# A nanobody against succinoglycan biosynthesis protein ExoI

A tryptophan, with its broad indole ring, stands out on one helix of ExoI, a succinoglycan biosynthesis protein from Rhodobacterales. One turn along lies a tyrosine, and the neighbouring surface mixes small alanines with polar loops.

The target sequence: MKRILTAASFILATTALAGGTYVRDADTIVVDGTPVRLNGVDAPELGTRSGRNAKRWMVNYLRGKTVTCDLNGERTYDRWVGVCYADGQDVGAAVIAAGHALDCPRYSGGRYRKLETAAAKSRLKRAGYCR

The starting nanobody: QVQLQESGGGLVQAGGSLRLSCTYSGQTSSILAMGWFRQAPGKERETVATIILYSDRTQYADAVKGRFTISRDNAKDTVYLEMNSLKPEDTAVYYCASSRVTSDGRLQWNWGQGTQVTVSS

Predicted structure:
Amino acid sequence: MKRILTAASFILATTALAGGTYVRDADTIVVDGTPVRLNGVDAPELGTRSGRNAKRWMVNYLRGKTVTCDLNGERTYDRWVGVCYADGQDVGAAVIAAGHALDCPRYSGGRYRKLETAAAKSRLKRAGYCR
Amino acid sequence: QVQLQESGGGLVQAGGSLRLSCTYSGQTSSILAMGWFRQAPGKERETVATIILYSDRTQYADAVKGRFTISRDNAKDTVYLEMNSLKPEDTAVYYCASSRVTSDGRLQWNWGQGTQVTVSS
């Protein structure tokens, strides 16, 4: 059973002044207080310039958008694994298409491979656990 | 850039059916979603249906749910809008559109030329 998490930077339907979307890094976002690891997305580590750029991109991309996530029931430490949508657009697809992350085929089955940019493939190193 | 070519518009009686087609070409690896939008005379352009190319997840305007179906054929780089149980209020110019995201995080839509659908009573 998939769970849908809704975060709205504009709407406080259940709790006044509660919640919102927060970016931990380019493959982890916090939606309505729940940390979600974007399934199949391999973003550079935050301690690198590429990782900081990717985080900045994600902050800009999500600003002003309603975010919902389909969780697949898996956890990794404090995060739930899922696919998130910002105003109906796949967030993982967007960050990869923008050149800020690579597909993680071990977990995506290759779902985002066609979105990888040539520049990102030459600049970024795919994490070992994605192989 | 993405090139879009719509076809399939025309005149149809109320209660009838029509299928719109949109072939996309060019830098198609950058497309996140495809969609159909419509604009009736004197009205703002509105979303009709969208499809996310990586998951086939679809969304529909309330006015068309249960009557219209968006689908795609990856082999032909084509998106379809099957329109059933057509009503006179469905009369509009229908636009195919493709979405992309910029490197600075903006969502952009690229529009086709549009195809006229006229539903007579």

Every structure and binding outcome here comes from prediction, and none from measurement. Numbering runs sequentially along each chain rather than following an antibody scheme. Mutations are always in the binder, and each variant is compared with the parent sequence, the best design so far. The starting nanobody has no reliable placement on the target.

## The binder's three loops

L107V, in CDR3, is predicted to be harmless. The shorter valine grazes the target's Y61, but the leucine has no dependable contacts for comparison. The parent sequence stays.

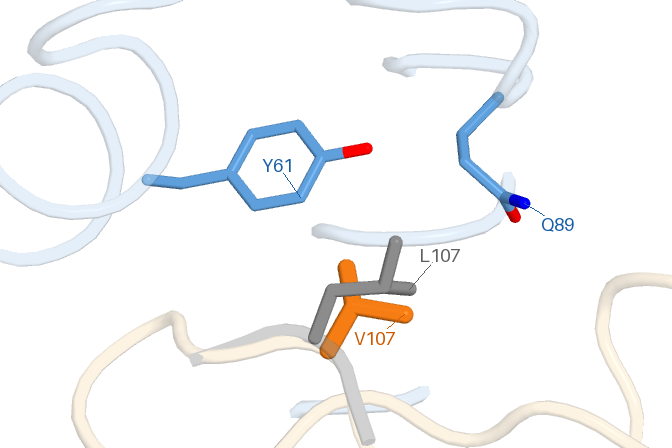
L107V near the target's Y61 and Q89, with the old side chain gray, the new one orange and target residues blue. Dashes in these pictures mark polar contacts in a single prediction; a bond that most other predictions lack is treated as absent in the text.

With R57F in CDR2 and S99N in CDR3, computed binding goes down. A charge gives way to an aromatic ring and a hydroxyl to an amide, but neither design docks convincingly, so the cause is unclear.

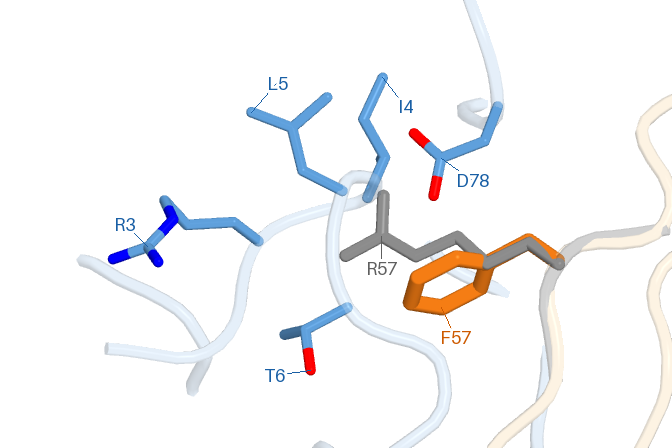
R57F with the target's R3, I4, L5, T6 and D78, the old binder laid onto the new pose.

W109L, in CDR3, ranks lower. Leucine offers less surface than tryptophan, though without a trustworthy complex no lost contact can be identified.

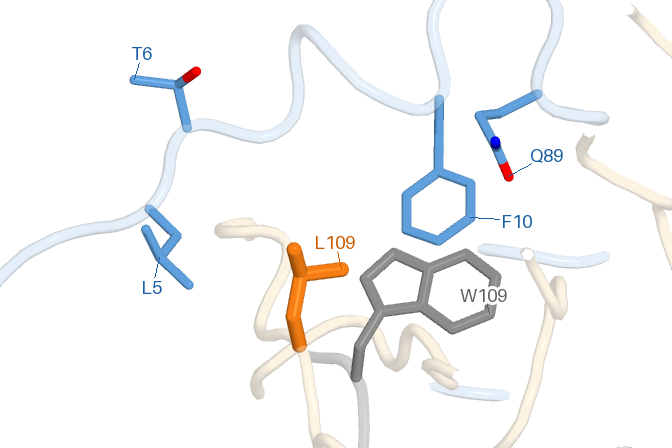
W109L with the target's L5, T6, F10 and Q89.

A33G, in CDR1, is predicted to be helpful. The nanobody now settles on the target, with the glycine lightly touching Q89 in a target loop. Losing a methyl group may allow a closer approach or a different backbone shape. This variant becomes the parent sequence.

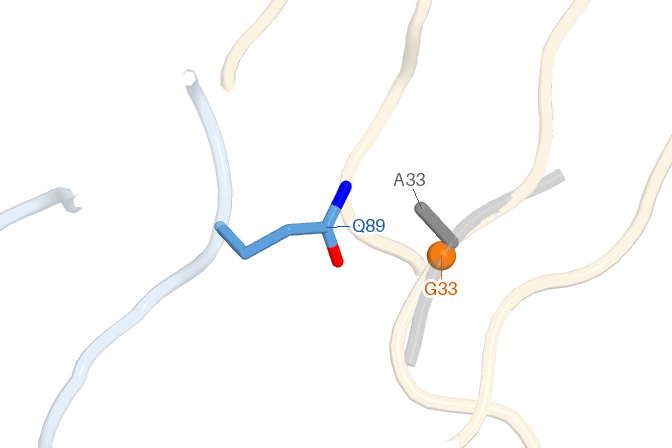
A33G beside the target's Q89.

## The helical face and the adjoining loops

Combining Q59L in CDR2 with S103L in CDR3 sends computed binding sharply down. In the parent sequence, Q59 brushes the target's D87 and G88, while the backbone of S103 hydrogen-bonds to the target's W57 and H100. The variant loses its reliable placement. Leucine may suit these polar surroundings poorly, but either mutation could be responsible.

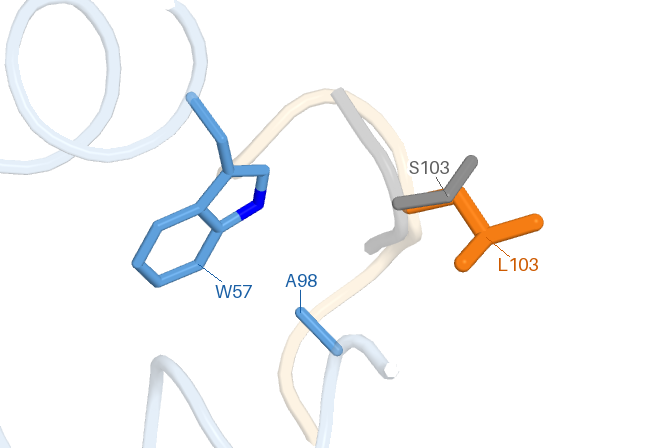
S103L with the target's W57 and A98.

G105R, in CDR3, ranks much lower. The glycine lies lightly against the target's W57, N60, Y61 and K65, and with arginine no convincing complex forms. The loop probably needs either the space or the backbone freedom that glycine provides.

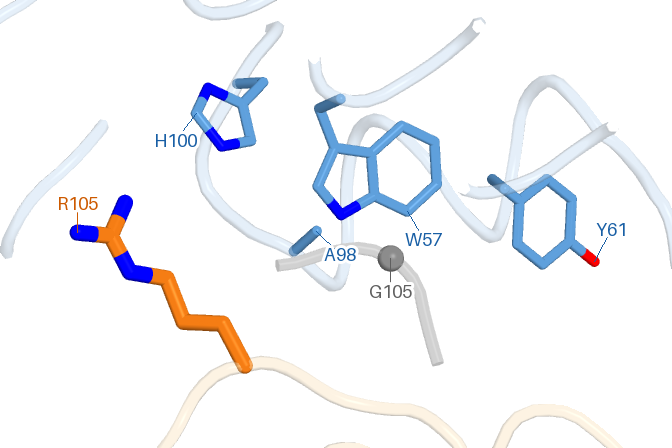
G105R with the target's W57, Y61, A98 and H100, the variant laid onto the earlier design's pose.

## CDR2 and the strand around Y85

I52R, in CDR2, is predicted to be harmful. Isoleucine rests against the target's Y85, G88, Q89 and D90, whereas the arginine variant has no dependable position. Despite the nearby aspartate, a long cationic side chain seems not to fit.

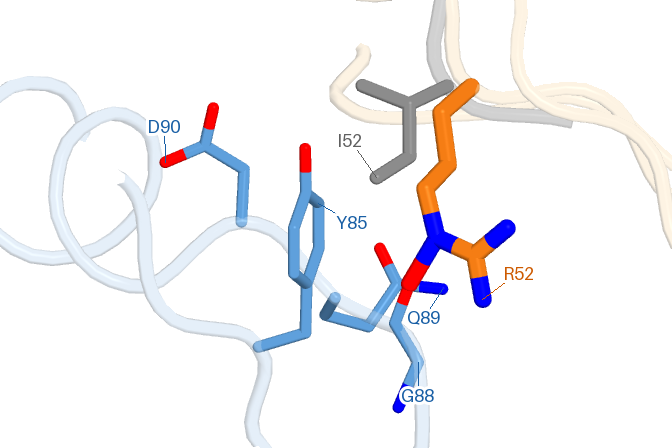
I52R with the target's Y85, G88, Q89 and D90.

R57A, in CDR2, leaves computed binding about level. The arginine forms a salt bridge with the target's D70 and lies against Y85, which alanine only grazes. Elsewhere, the binder's L107 gains contact with the target's K65, while I52 leaves Y85 and S103 loses its bond to the target's W57. The salt bridge appears dispensable, but the parent sequence keeps its arginine.

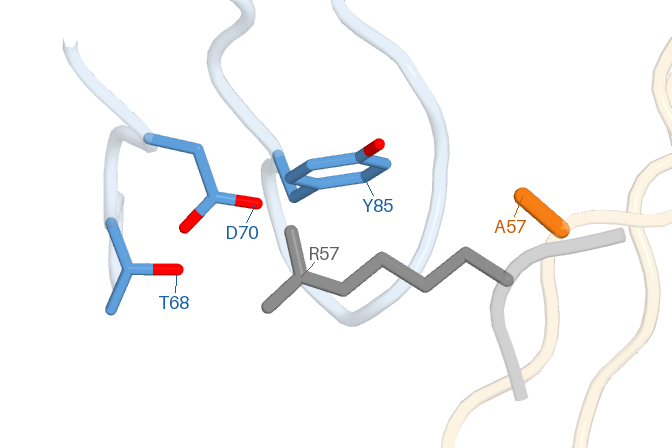
R57A with the target's T68, D70 and Y85.

I52S ranks much higher. Serine only skims the target's Y85, G88 and D90, where isoleucine packed firmly. However, the binder's G33 gains a backbone hydrogen bond to the target's Q89, and L107 meets the target's K65. A smaller residue plausibly lets the other loops seat better, even as its own contact shrinks. The serine is carried forward.

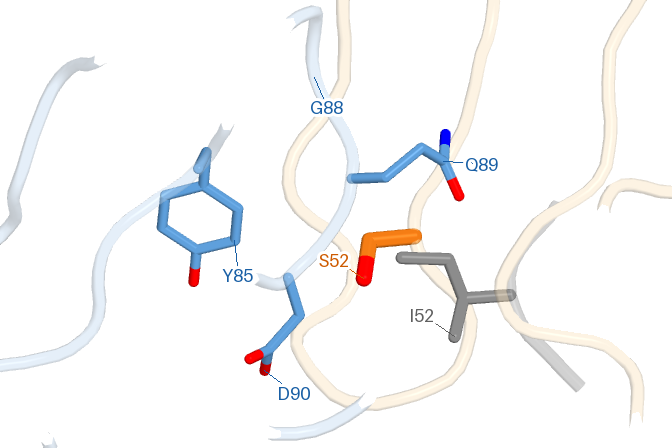
I52S with the target's Y85, G88, Q89 and D90.

Together, Y54P in CDR2 and S103N in CDR3 are predicted to be helpful. Tyrosine spreads over the target's A93, R111, Y112, K114 and L115, while proline keeps only R111 and Y112. The backbone hydrogen bond at binder position 103 shifts from the target's W57 to H100.

The binder's S52 now packs against the target's Y85 and bonds to the D90 backbone, and W109 reaches the target's Q89, although L32, S55 and R57 each give up contact. Proline may hold CDR2 in a useful shape, but this variant cannot separate the two mutations. Both enter the parent sequence.

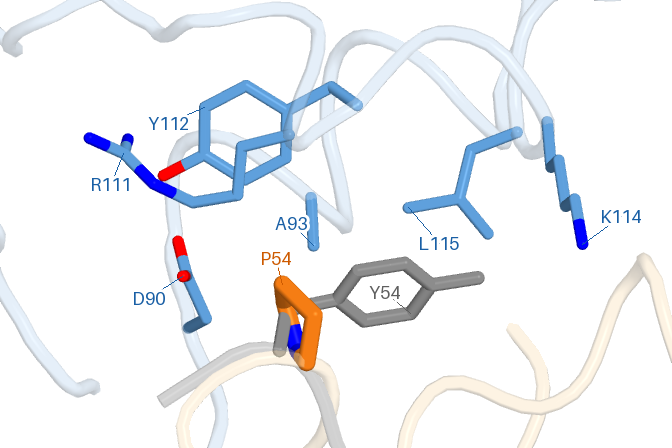
Y54P with the target's D90, A93, R111, Y112, K114 and L115.

## Around the target's G88, Q89 and D90

S30I in CDR1, paired with L107V, is predicted to be harmless. Neither residue at position 30 makes lasting contact. Valine rests on the target's Y61, whereas leucine reaches K65 and Q89. The binder's G33 and W109 let go of Q89, while L32 and Q59 gain packing, perhaps in compensation. Neither mutation is kept.

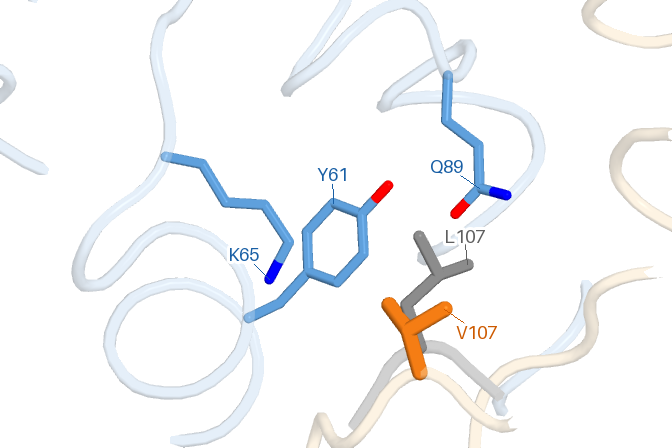
L107V with the target's Y61, K65 and Q89.

Computed binding goes down with S52T. Serine hydrogen-bonds to the target backbone at G88 and D90. Threonine keeps the G88 bond and adds packing on Q89 and D90, but loses the D90 bond. Hydrogen bonds from the binder's G33 and S55 also disappear. Like isoleucine, threonine branches close to the backbone, and its extra methyl probably crowds this spot.

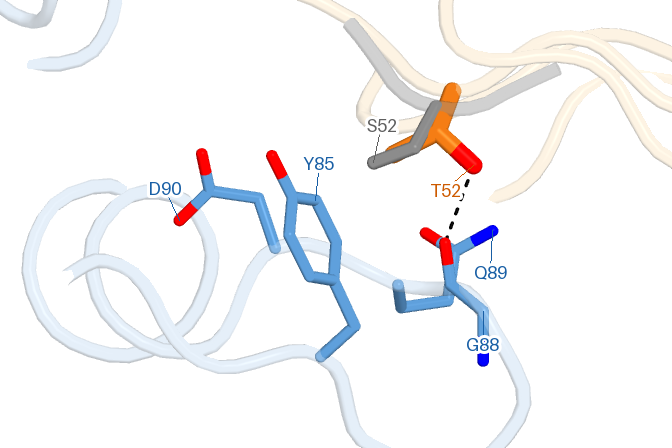
S52T with the target's Y85, G88, Q89 and D90.

S55P, in CDR2, ranks lower. Serine hydrogen-bonds to the target's Y85, which proline, lacking a hydroxyl, merely brushes. The binder's R57 gains a bond to the target's T68, but S52 loses its bond to D90 and P54 leaves Y112. A second consecutive proline may distort the loop.

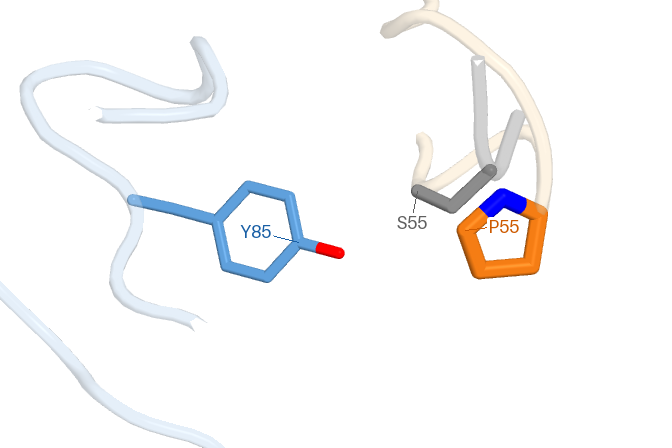
S55P beside the target's Y85.

The pair P54Y and L107V is predicted to be harmful. The restored tyrosine covers the target's A93, Y112 and L115 and makes a backbone hydrogen bond to R111, while valine again moves to Y61. Meanwhile, the binder's S52 loses its hold on Y85 and D90, and G33 its bond to Q89. Since L107V was tolerated before, the tyrosine is the likelier cause.

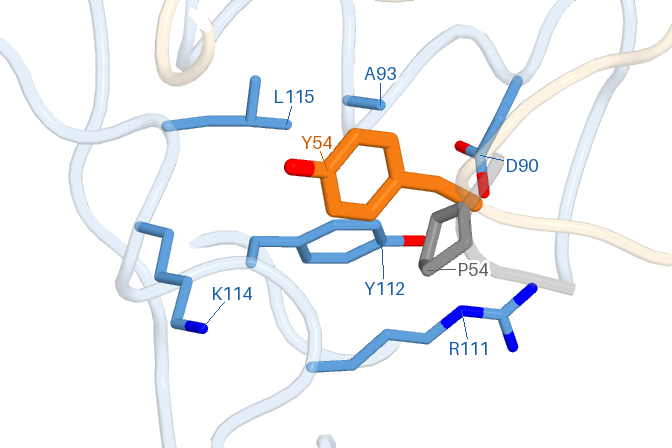
P54Y with the target's D90, A93, R111, Y112, K114 and L115.

## The edges of the interface

T102N, in CDR3, ranks about level with the parent sequence. Threonine's backbone hydrogen-bonds to the target's W57, while asparagine makes no persistent contact. The binder's G105 bonds to that tryptophan instead, although V101 leaves W57 and Y61, and N103 leaves H100. CDR3 seems able to meet this helix in more than one way. The threonine stays.

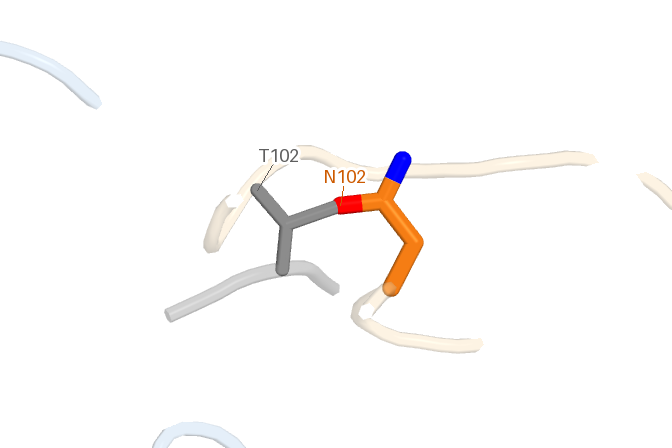
T102N, with no target residue close enough to be drawn.

R57K is predicted to be harmless. Lysine, also long and positively charged, preserves the salt bridge to the target's D70 and the packing on Y85. The binder's G33 loses its bond to Q89 without evident cost. The parent sequence is unchanged.

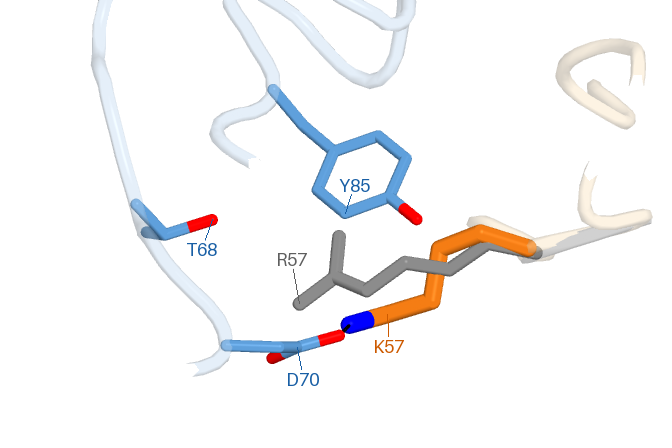
R57K with the target's T68, D70 and Y85.

With L53N, in CDR2, computed binding holds steady. Both leucine and asparagine only graze the target's D90 and A93, so polarity probably matters little here. The leucine is retained.

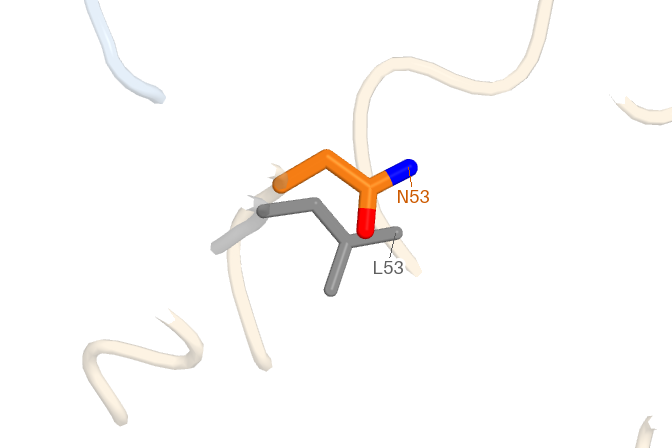
L53N, with no target residue close enough to be drawn.

The variant carrying S30I and P54Y ranks lower. Position 30 still makes no lasting contact, while tyrosine adds the target's A93 and L115 to proline's R111 and Y112. The binder's L32 and S55 gain contacts, but S52 again loses its bond to the target's D90, and N103 its bond to H100. Both variants that restore tyrosine fall back, which suggests that proline serves better, though it is never tested alone.

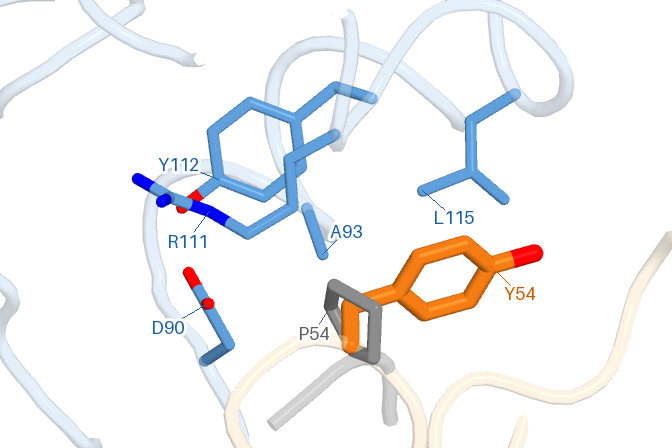
P54Y with the target's D90, A93, R111, Y112 and L115.

## What the target wants from a binder

The best design carries A33G, I52S, Y54P and S103N. It ranks far higher than the start and has a confidently modelled interface.

Its sequence: QVQLQESGGGLVQAGGSLRLSCTYSGQTSSILGMGWFRQAPGKERETVATISLPSDRTQYADAVKGRFTISRDNAKDTVYLEMNSLKPEDTAVYYCASSRVTNDGRLQWNWGQGTQVTVSS

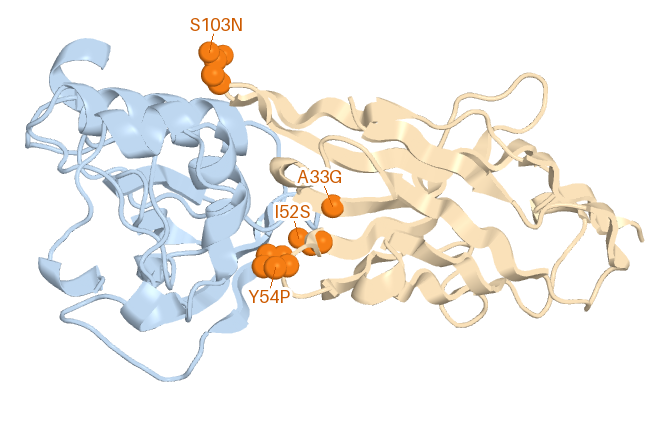
The whole final complex, target pale blue and binder pale orange, with side chains that differ from the start as orange spheres.

The predictions favor small residues facing the target's Y85 and its G88–D90 loop. Glycine at binder position 33 bonds through its backbone to Q89. Unbranched serine at 52 bonds to the loop's backbone, and serine at 55 to Y85. Proline appears preferable to tyrosine at 54, against the target's R111 and Y112.

On the helical face, the binder's V101 supplies nonpolar packing against W57, Y61, A94, A97 and A98, and L32 covers A93 and A94, though neither is varied. The backbones of binder residues 102 and 103 bond to the target's W57 and H100, and glycine is favored over arginine at 105. The binder's S99 and W109 meet the target's Q89, and Q59 bonds to the G88 backbone. Binder positions 30, 53, 57, 102 and 107 tolerate some change.

The predictions argue against bulk or branching at 52, arginine at 105, proline at 55, leucine at 109, and leucines at 59 and 103 together. At positions 52 and 54, they favor compact side chains over those that cover more of the target.